Interviewer: The target is an Actinomycetes pyridoxamine 5'-phosphate oxidase N-terminal domain-containing protein.

Target sequence: MLRSRTTRRGGGRPRRRDHAMGISLSPEELQELFGTHGEAVLATTAPSGAPLPLPVWYVVLRGEIYVRTPSRAKRLRHIAKDPTVGFLVHDGVRWSELRGVLHTANAEIVSDAGTVAEVERALAERFAERLPPPLPGPVAERYDDSVVLRVVPLREPVSWDNRKIRV

Starting minibinder: MNSFLYFFEDNPGMIDFFKKAYKTLGKEETLKLLKKKIRELMDLTEKEIEEDAKIAIILLEWILKQ

This is the structural model for those sequences.
């Protein structure tokens, strides 16, 4: 949480609070953040208890967060043992522009083939311009083994937008 | 049929790291680094790791040629 640098000492006016209660993201602001930032950090827990945060691409479909991961990725074994994950989207370089959202969530494997196909299509559309087509034959053939995960929030997210900090 | 390459899609910083490694250290050293990363992230045999690392090199060379 970023502190406000505006403080008042004495006098008849209440002090501004230094915590970030008033800088959280509205539903509309969350939708905008998700719409403009397709990269997140997904943090899983290794069997040792160590966190494994990795970048992921994601999509939001009808309010649900989806990511794709390789079927042979170690993170799937980690999720099978402990489905609790952290899901973070953040933005900004300058302190005054920092914003983000953190979900504490469960990762669930999506088994419904229709939903899997919808998510794959959405990811392909969202990130089409990030990979130049056509890919070399051996590389192109390697995209056939994946698992779709749903990121299901366990509680209210923690969010912030430092542009909302009053002076 | 291995999916390590999905990590490249999801992790643009990883592609940039290995592109830089290729340019500065060469193909052989980059292959070693790729094998290490694949072993860290994937439940694969050593034969599968070798295959995936070679395919990742093909992708890197293609990207750098563009």
């Amino acid at each position: 949480m970023l502190r406000s640098r505006t403080t008042r000492r004495g006098g008849g006016r209440p002090r501004r609070r230094d915590h970030a209660m008033g800088i959280s993201l509205s539903p509309e602001e969350l939708q905008e953040l998700f719409g403009t930032h397709g990269e997140a950090v997904l943090a899983t827990t290794a069997p040792s208890g160590a966190p494994l945060p990795l970048p992921v691409w994601y999509v939001v479909l009808r309010g649900e967060i989806y990511v794709r991961t390789p079927s042979r990725a170690k993170r799937l074994r980690h999720i099978a043992k402990d489905p609790t994950v952290g899901f973070l989207v953040h933005d900004g370089v300058r302190w005054s522009e920092l914003r983000g959202v953190l979900h504490t969530a469960n990762a669930e494997i999506v088994s419904d083939a229709g939903t899997v196909a919808e998510v794959e299509r959405a990811l392909a559309e969202r990130f089409a311009e990030r990979l130049p087509p056509p890919l070399p034959g051996p590389v192109a053939e390697r995209y056939d083994d994946s698992v779709v995960l749903r990121v299901v929030p366990l509680r209210e997210p923690v969010s912030w937008d430092n542009r909302k900090i009053r002076v | 049929m291995n999916s390590f390459l999905y990590f490249f899609e999801d992790n643009p910083g990883m592609i940039d790291f290995f592109k830089k490694a290729y340019k500065t250290l060469g193909k052989e050293e980059t292959l070693k680094l790729l094998k290490k990363k694949i072993r860290e992230l994937m439940d694969l045999t050593e034969k599968e790791i070798e295959e995936d690392a070679k395919i990742a090199i093909i992708l890197l060379e293609w990207i750098l040629k563009q």

Designer: Every structure and binding outcome here is computed by a model, not measured.

Interviewer: Take E9F/D10E in the binder's first helix. E9 touches target L131 and makes a backbone hydrogen bond to W57, while D10 only grazes the target's P55 to W57 stretch and R68. Would I regret ordering it?

Designer: No, predicted binding improves, so this becomes the parent. F9 packs on target L131 and P132, and E10 lies against V56 and W57, hydrogen-bonding to the W57 backbone. A ring probably suits that nonpolar patch, and glutamate reaches farther than aspartate, but I can't divide the credit.

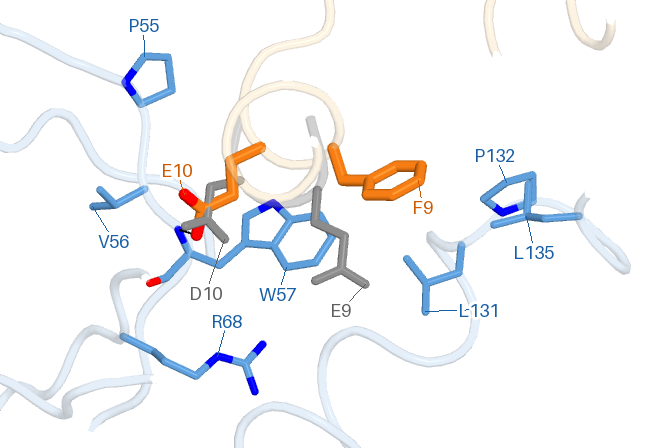
E9F/D10E near target W57, L131 and P132, with old side chains gray, new ones orange and target residues blue. Dashes in these pictures mark polar contacts in a single prediction; the text counts only contacts that most of the models share.

Interviewer: Rate N2H/L41D. Binder N2 rests on target D144, and L41 shares a backbone hydrogen bond with target K74.

Designer: Harmful, the model predicts, so the parent stays. H2 only brushes target R142 and Y143, and binder F7 loses target A73. D41 keeps the backbone bond but gains no salt bridge, so its charge may go unrewarded.

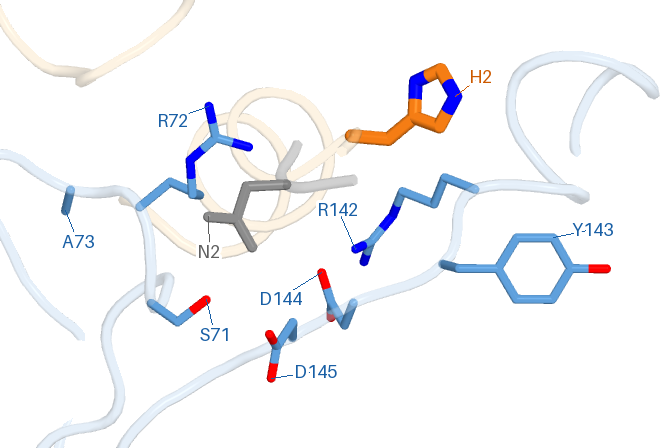
N2H with target R142, Y143 and D144.

Interviewer: Would M1E/S3E disrupt binding? Binder M1 leans on target R142, and S3 skims P70, R142 and D144.

Designer: Yes, severely, in the prediction. The model can't place this variant reliably, so there are no contacts to read. Two new acids near target D144 and D145 might be repelled.

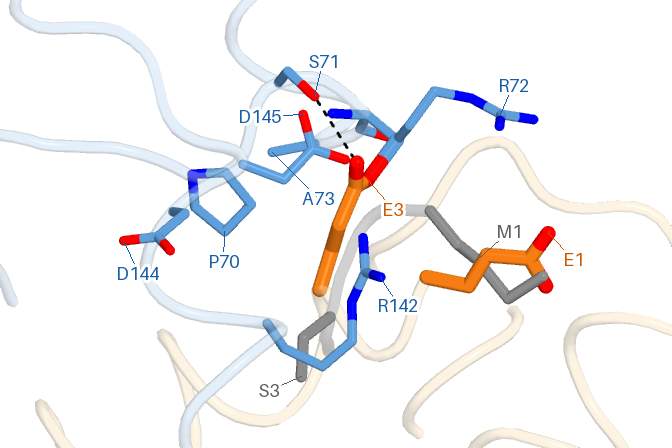
M1E/S3E with target R142, D144 and D145.

Interviewer: What about F7N/W62M? Binder F7 sits against target L54, P70, A73 and R75, and W62, in the fourth helix, covers P132, P133 and P136.

Designer: You'd probably regret it, as predicted binding gets worse. The binder shifts, leaving N7 just grazing target R75 and M62 grazing P133. Both patches likely favor a broad ring, though either loss could be responsible.

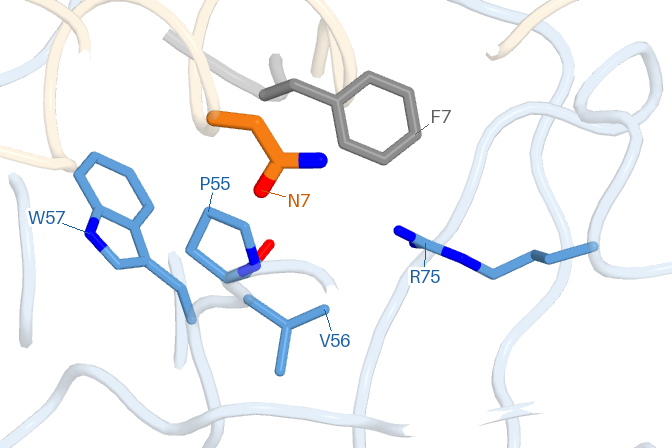
F7N near target W57 and R75, with the old binder laid onto the new pose.

Interviewer: How do you rate N2Y/Y6N/D43R? Binder N2 touches target D144, and Y6 touches R68 and P70. Binder D43 hydrogen-bonds to target R72 through the backbone, rests on K74 and forms a salt bridge with R77.

Designer: Most likely beneficial, by the prediction, and it is the new parent. Y2 packs on target Y143, while N6 keeps only P70. R43 retains a backbone bond to R72 and lies along K74 and R77, despite their positive charge. The added ring at position 2 may outweigh the lost salt bridge, but no mutation is isolated.

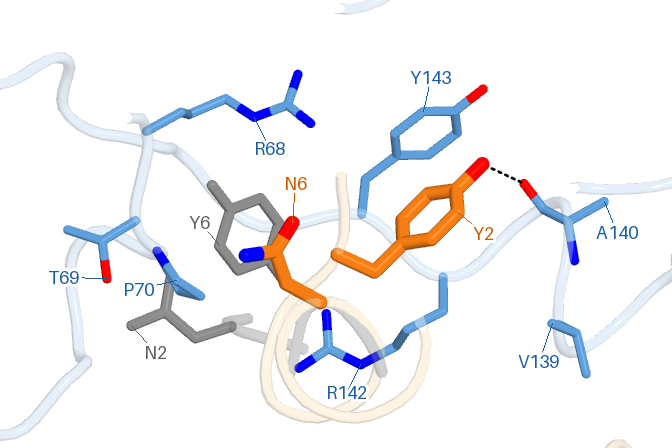
N2Y/Y6N near target R68, P70 and Y143, with the old binder laid onto the new pose.

Interviewer: Does L5M/R39N disturb binding? Binder L5 packs against target V139 and R142, and R39, in the third helix, has a backbone hydrogen bond to K74.

Designer: No, it is predicted to enhance binding, and both mutations carry forward. M5 only brushes target V139 and N39 keeps the same bond, so the contacts don't explain the gain. Removing a positive charge near target K74 might help.

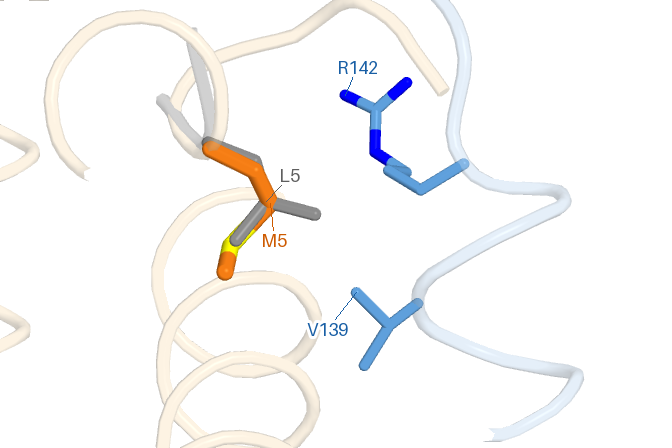
L5M beside target V139 and R142.

Interviewer: Would I be sorry to order M1N/W62V? In this parent, M1 touches target A140, and W62 spans P132, L135 and P136.

Designer: Probably, since predicted binding falls sharply. N1 moves to target Y143, V62 touches P133 and P136, and binder F7 loses L54 and A73. Valine may be too small for that proline-rich loop, consistent with the methionine variant, though both came with a second mutation.

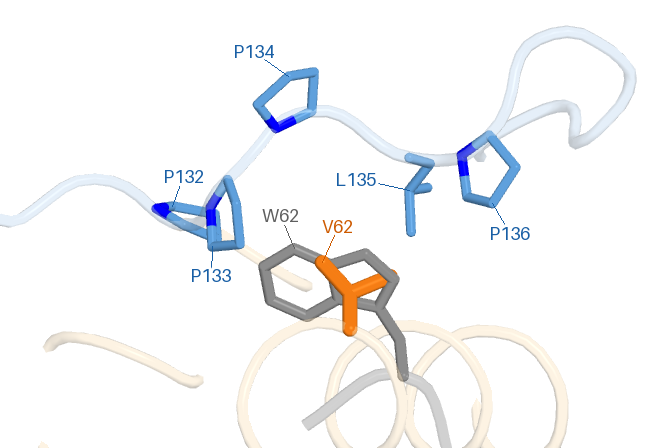
W62V against the target loop from P132 to P136.

Interviewer: Rate E48L/I58R, both in the fourth helix. Binder E48 forms a salt bridge with target R72, and I58 nestles against P136, P138 and V139.

Designer: Very harmful, the model says, and it finds no trustworthy pose. Leucine can't make the salt bridge, and arginine brings charge to a nonpolar patch. Either could account for it.

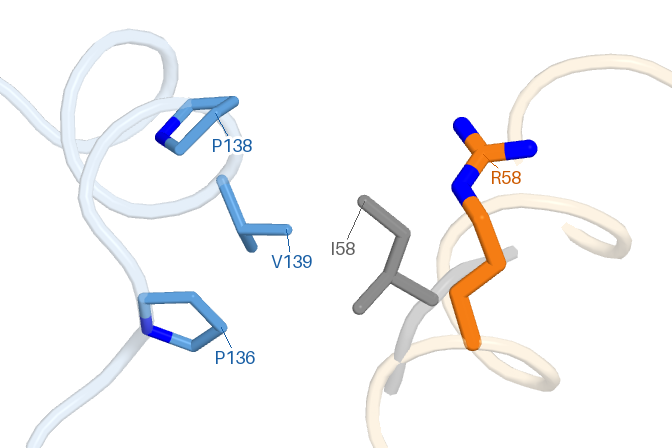
I58R with target P136, P138 and V139.

Interviewer: Would N6A/F7D/L41F disrupt binding? Binder N6 grazes target R68, F7 fills the patch at L54, P70, A73 and R75, and L41 has its backbone bond to K74.

Designer: Yes, the predicted loss is large. The binder repositions, with A6 on target P70, R72 and A73, D7 on A73 and K74, and F41 hardly reaching K74. Binder Y2 also loses its hold on target R68, D144 and S146. As with F7N, removing the ring may unseat the first helix.

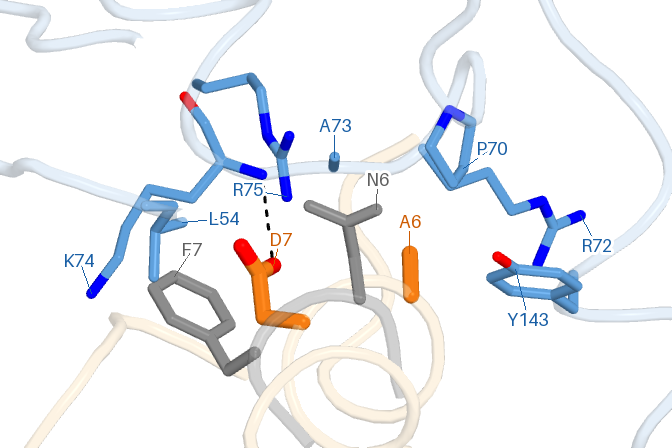
N6A/F7D near target P70, A73 and K74, with the old binder laid onto the new pose.

Interviewer: Consider Y2F/E10D. Binder Y2 now packs on target R68, T69, P70, Y143 and S146, hydrogen-bonds to the backbone of R68 and T69, and pairs backbones with D144. E10 holds V56 and W57. Any regrets?

Designer: Probably, because predicted binding is far worse. F2 moves to target R72, D144 and R142, while D10 trades its contacts for a salt bridge with R68. Phenylalanine lacks tyrosine's hydroxyl and aspartate is shorter than glutamate, which could explain why both lose their bonds to the target backbone.

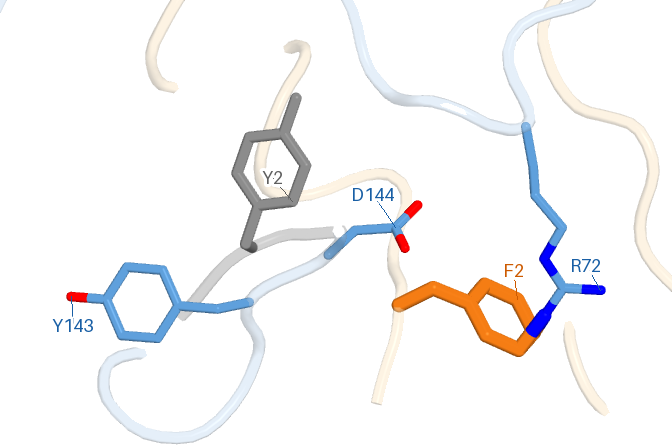
Y2F near target R72, Y143 and D144, with the old binder laid onto the new pose.

Interviewer: What's your rating for F4N/N6Y? Binder F4 makes only glancing contact with target D144, as N6 does with R68.

Designer: Strongly harmful, as modelled. N4 packs on target D144, Y6 still just grazes R68, and binder F7 loses L54 and A73. The direct contacts explain little. F4 might support the binder's own fold, or Y6 might crowd its neighbors.

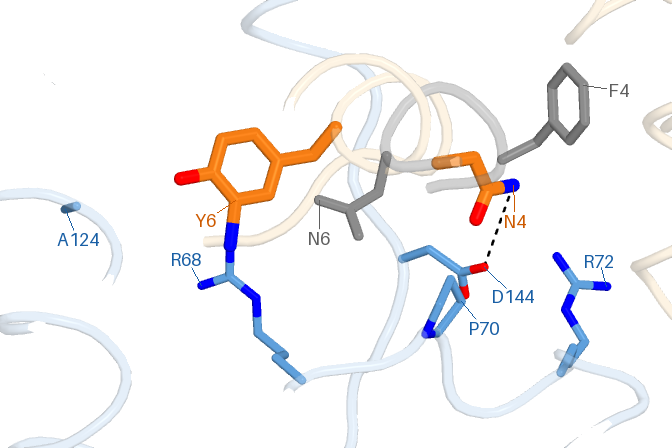
F4N/N6Y with target R68, P70 and D144.

Interviewer: Does Y2F/M42Y/R43E upset binding? Binder Y2 sits between target R68 and Y143, M42 lies on P70, R72 and A73, and R43 bonds to the R72 backbone alongside K74 and R77.

Designer: Yes, badly, according to the model, which settles on no dependable arrangement. The hydroxyl is gone from position 2, and a rigid tyrosine may not fit where flexible methionine does.

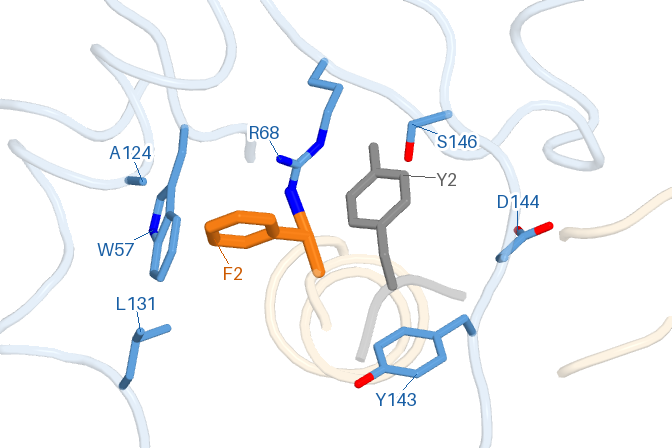
Y2F with target R68, Y143, D144 and S146.

Interviewer: Is Y2E/E10K/L44Q an order I'd regret? Binder Y2 bonds to target R68 and T69, E10 bonds to W57, and L44 rests against R72.

Designer: Probably. Predicted binding drops steeply, and the pose is too uncertain to interpret. Position 2 loses its ring, position 44 turns polar, and K10 may put a positive charge near target R68, so there are several suspects.

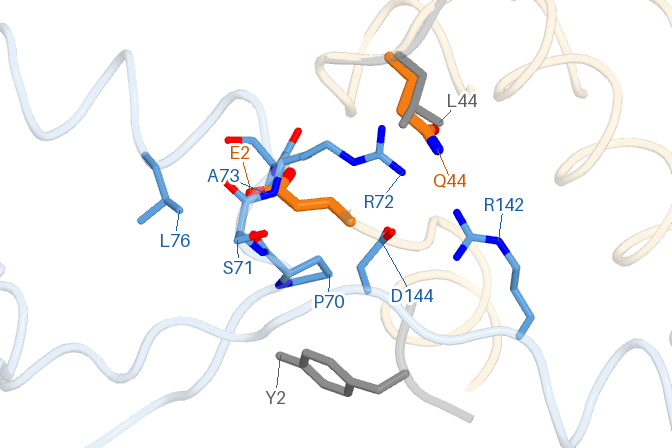
Y2E/L44Q near target P70, R72 and D144, with the variant laid onto the parent's pose.

Interviewer: Rate Y2F/R43E on its own. Binder Y2 has its bonds to target R68 and T69, and R43 sits close to the like-charged R77.

Designer: Likely harmful in the prediction, though less so than with M42Y added, which suggests that M42 matters. E43 gains a salt bridge with target R77, but F2 keeps only Y143, and binder E10 loses its bond to the W57 backbone. The new charge pair apparently can't make up for those losses.

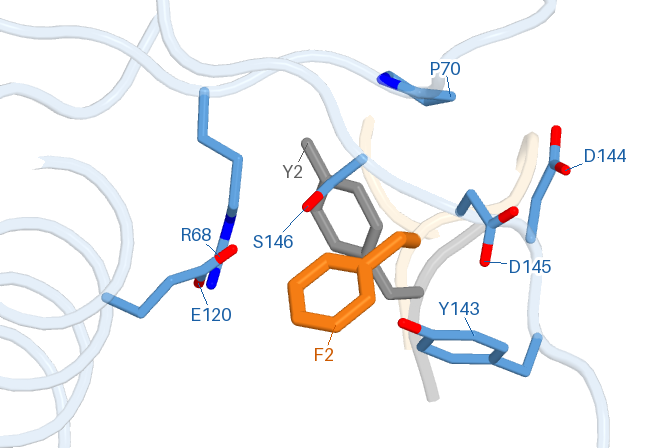
Y2F with target R68, P70, Y143 and D144.

Interviewer: Would Y2I/E10D/L44D interfere with binding? Binder Y2 is tucked against target R68, P70 and Y143, E10 meets V56 and W57, and L44 covers R72.

Designer: Yes, the computed loss is large, with no credible pose. Isoleucine has neither ring nor hydroxyl, and D10 has less reach. Placing an acid near target R72 doesn't rescue the combination.

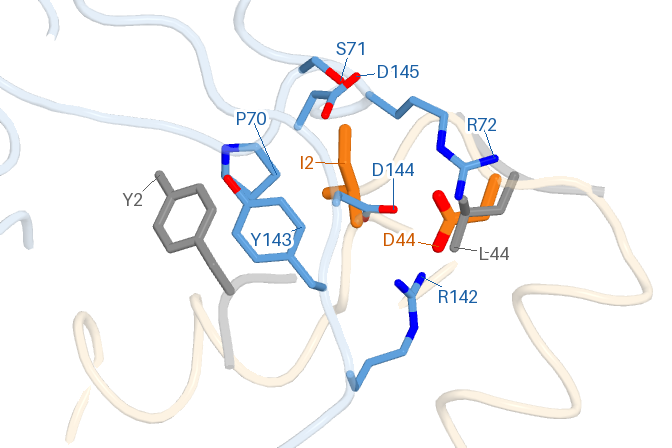
Y2I/L44D near target R72, Y143 and D144, with the variant laid onto the parent's pose.

Interviewer: And would I regret Y2I/M5I/R43E? Binder Y2 has the same network around target R68 and Y143, M5 skims V139, and R43 runs along K74 and R77.

Designer: Probably, as predicted binding is much weaker. I2 touches only target R72, I5 still skims V139, and E43 again pairs with R77. Binder F7 loses target L54, and E10 loses V56 and its W57 bond. Without tyrosine, the first helix may sit less securely.

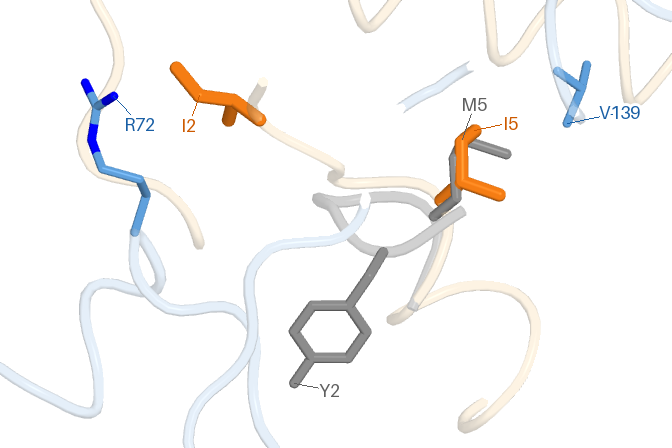
Y2I/M5I near target R72 and V139, with the old binder laid onto the new pose.

Interviewer: How does F9V/L41F rate? Binder F9 packs among target W57, L131, P132 and L135, and L41 bonds to the K74 backbone.

Designer: Very harmful, by the model, which can't dock it convincingly. Valine probably underfills that hydrophobic site. L41F also appeared in an earlier poorly rated variant, so it may share the blame.

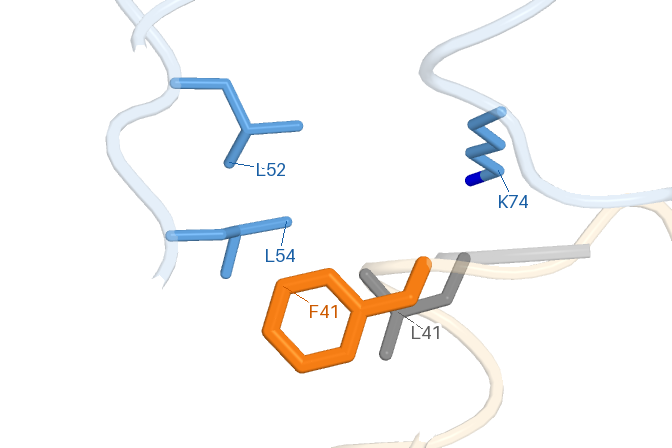
L41F with target L52, L54 and K74.

Interviewer: Would Y2H/E40T/D52E disrupt binding? Binder Y2 bonds to target R68 and T69, E40 grazes K74, and D52 forms a salt bridge with R142.

Designer: Yes, predicted binding is far poorer. H2 only brushes target R72, R142 and Y143, T40 still grazes K74, and E52 makes no lasting contact. Histidine seems unable to stand in for tyrosine, and the longer acid may miss the geometry that R142 needs.

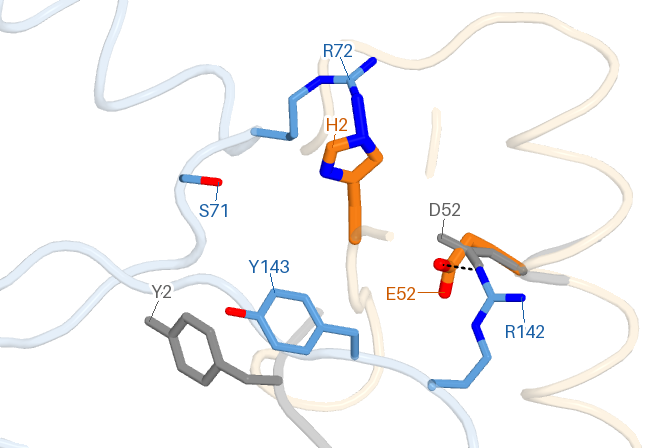
Y2H/D52E near target R72, R142 and Y143, with the old binder laid onto the new pose.

Interviewer: Which design comes out best overall?

Designer: The parent carrying N2Y/L5M/Y6N/E9F/D10E/R39N/D43R. Its predicted binding is far better than the starting design's, and the model is confident of its interface.

Final sequence: MYSFMNFFFENPGMIDFFKKAYKTLGKEETLKLLKKKINELMRLTEKEIEEDAKIAIILLEWILKQ

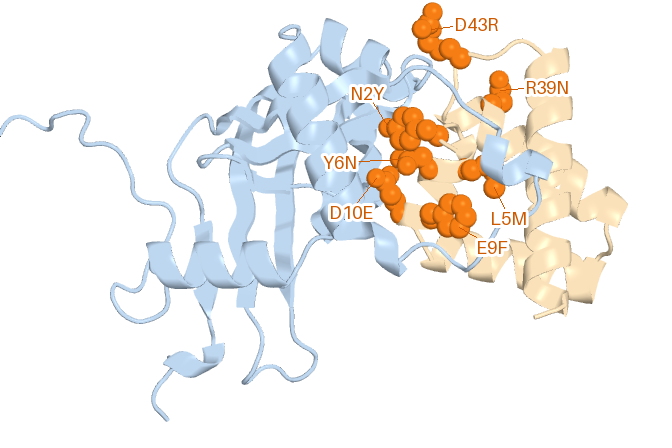
The final complex, with the target pale blue, the binder pale orange and side chains that differ from the start as orange spheres.

Interviewer: So what does this target want from a binder?

Designer: The predictions favor tyrosine at binder position 2, packed between target R68 and Y143 and bonded to the target backbone. They favor large rings on the nonpolar patches, with binder F7 on target L54 and P70, F9 on W57 and L131, and W62 on the proline-rich loop. Binder I55, I58 and L59 add hydrophobic cover around target V139.

Among polar contacts, they favor glutamate at binder position 10 reaching the target's W57 backbone, and binder E48 and D52 pairing with target R72 and R142. Binder residues 39, 41 and 43 hold target K74 and R72 through backbone bonds, with M42 and L44 packing alongside.

They disfavor replacing Y2, shrinking the rings, putting charge on nonpolar patches, adding acids at the binder's N-terminus, and giving up a well-fitted contact for a salt bridge elsewhere. Because every variant combines mutations, these preferences for single positions remain inferences.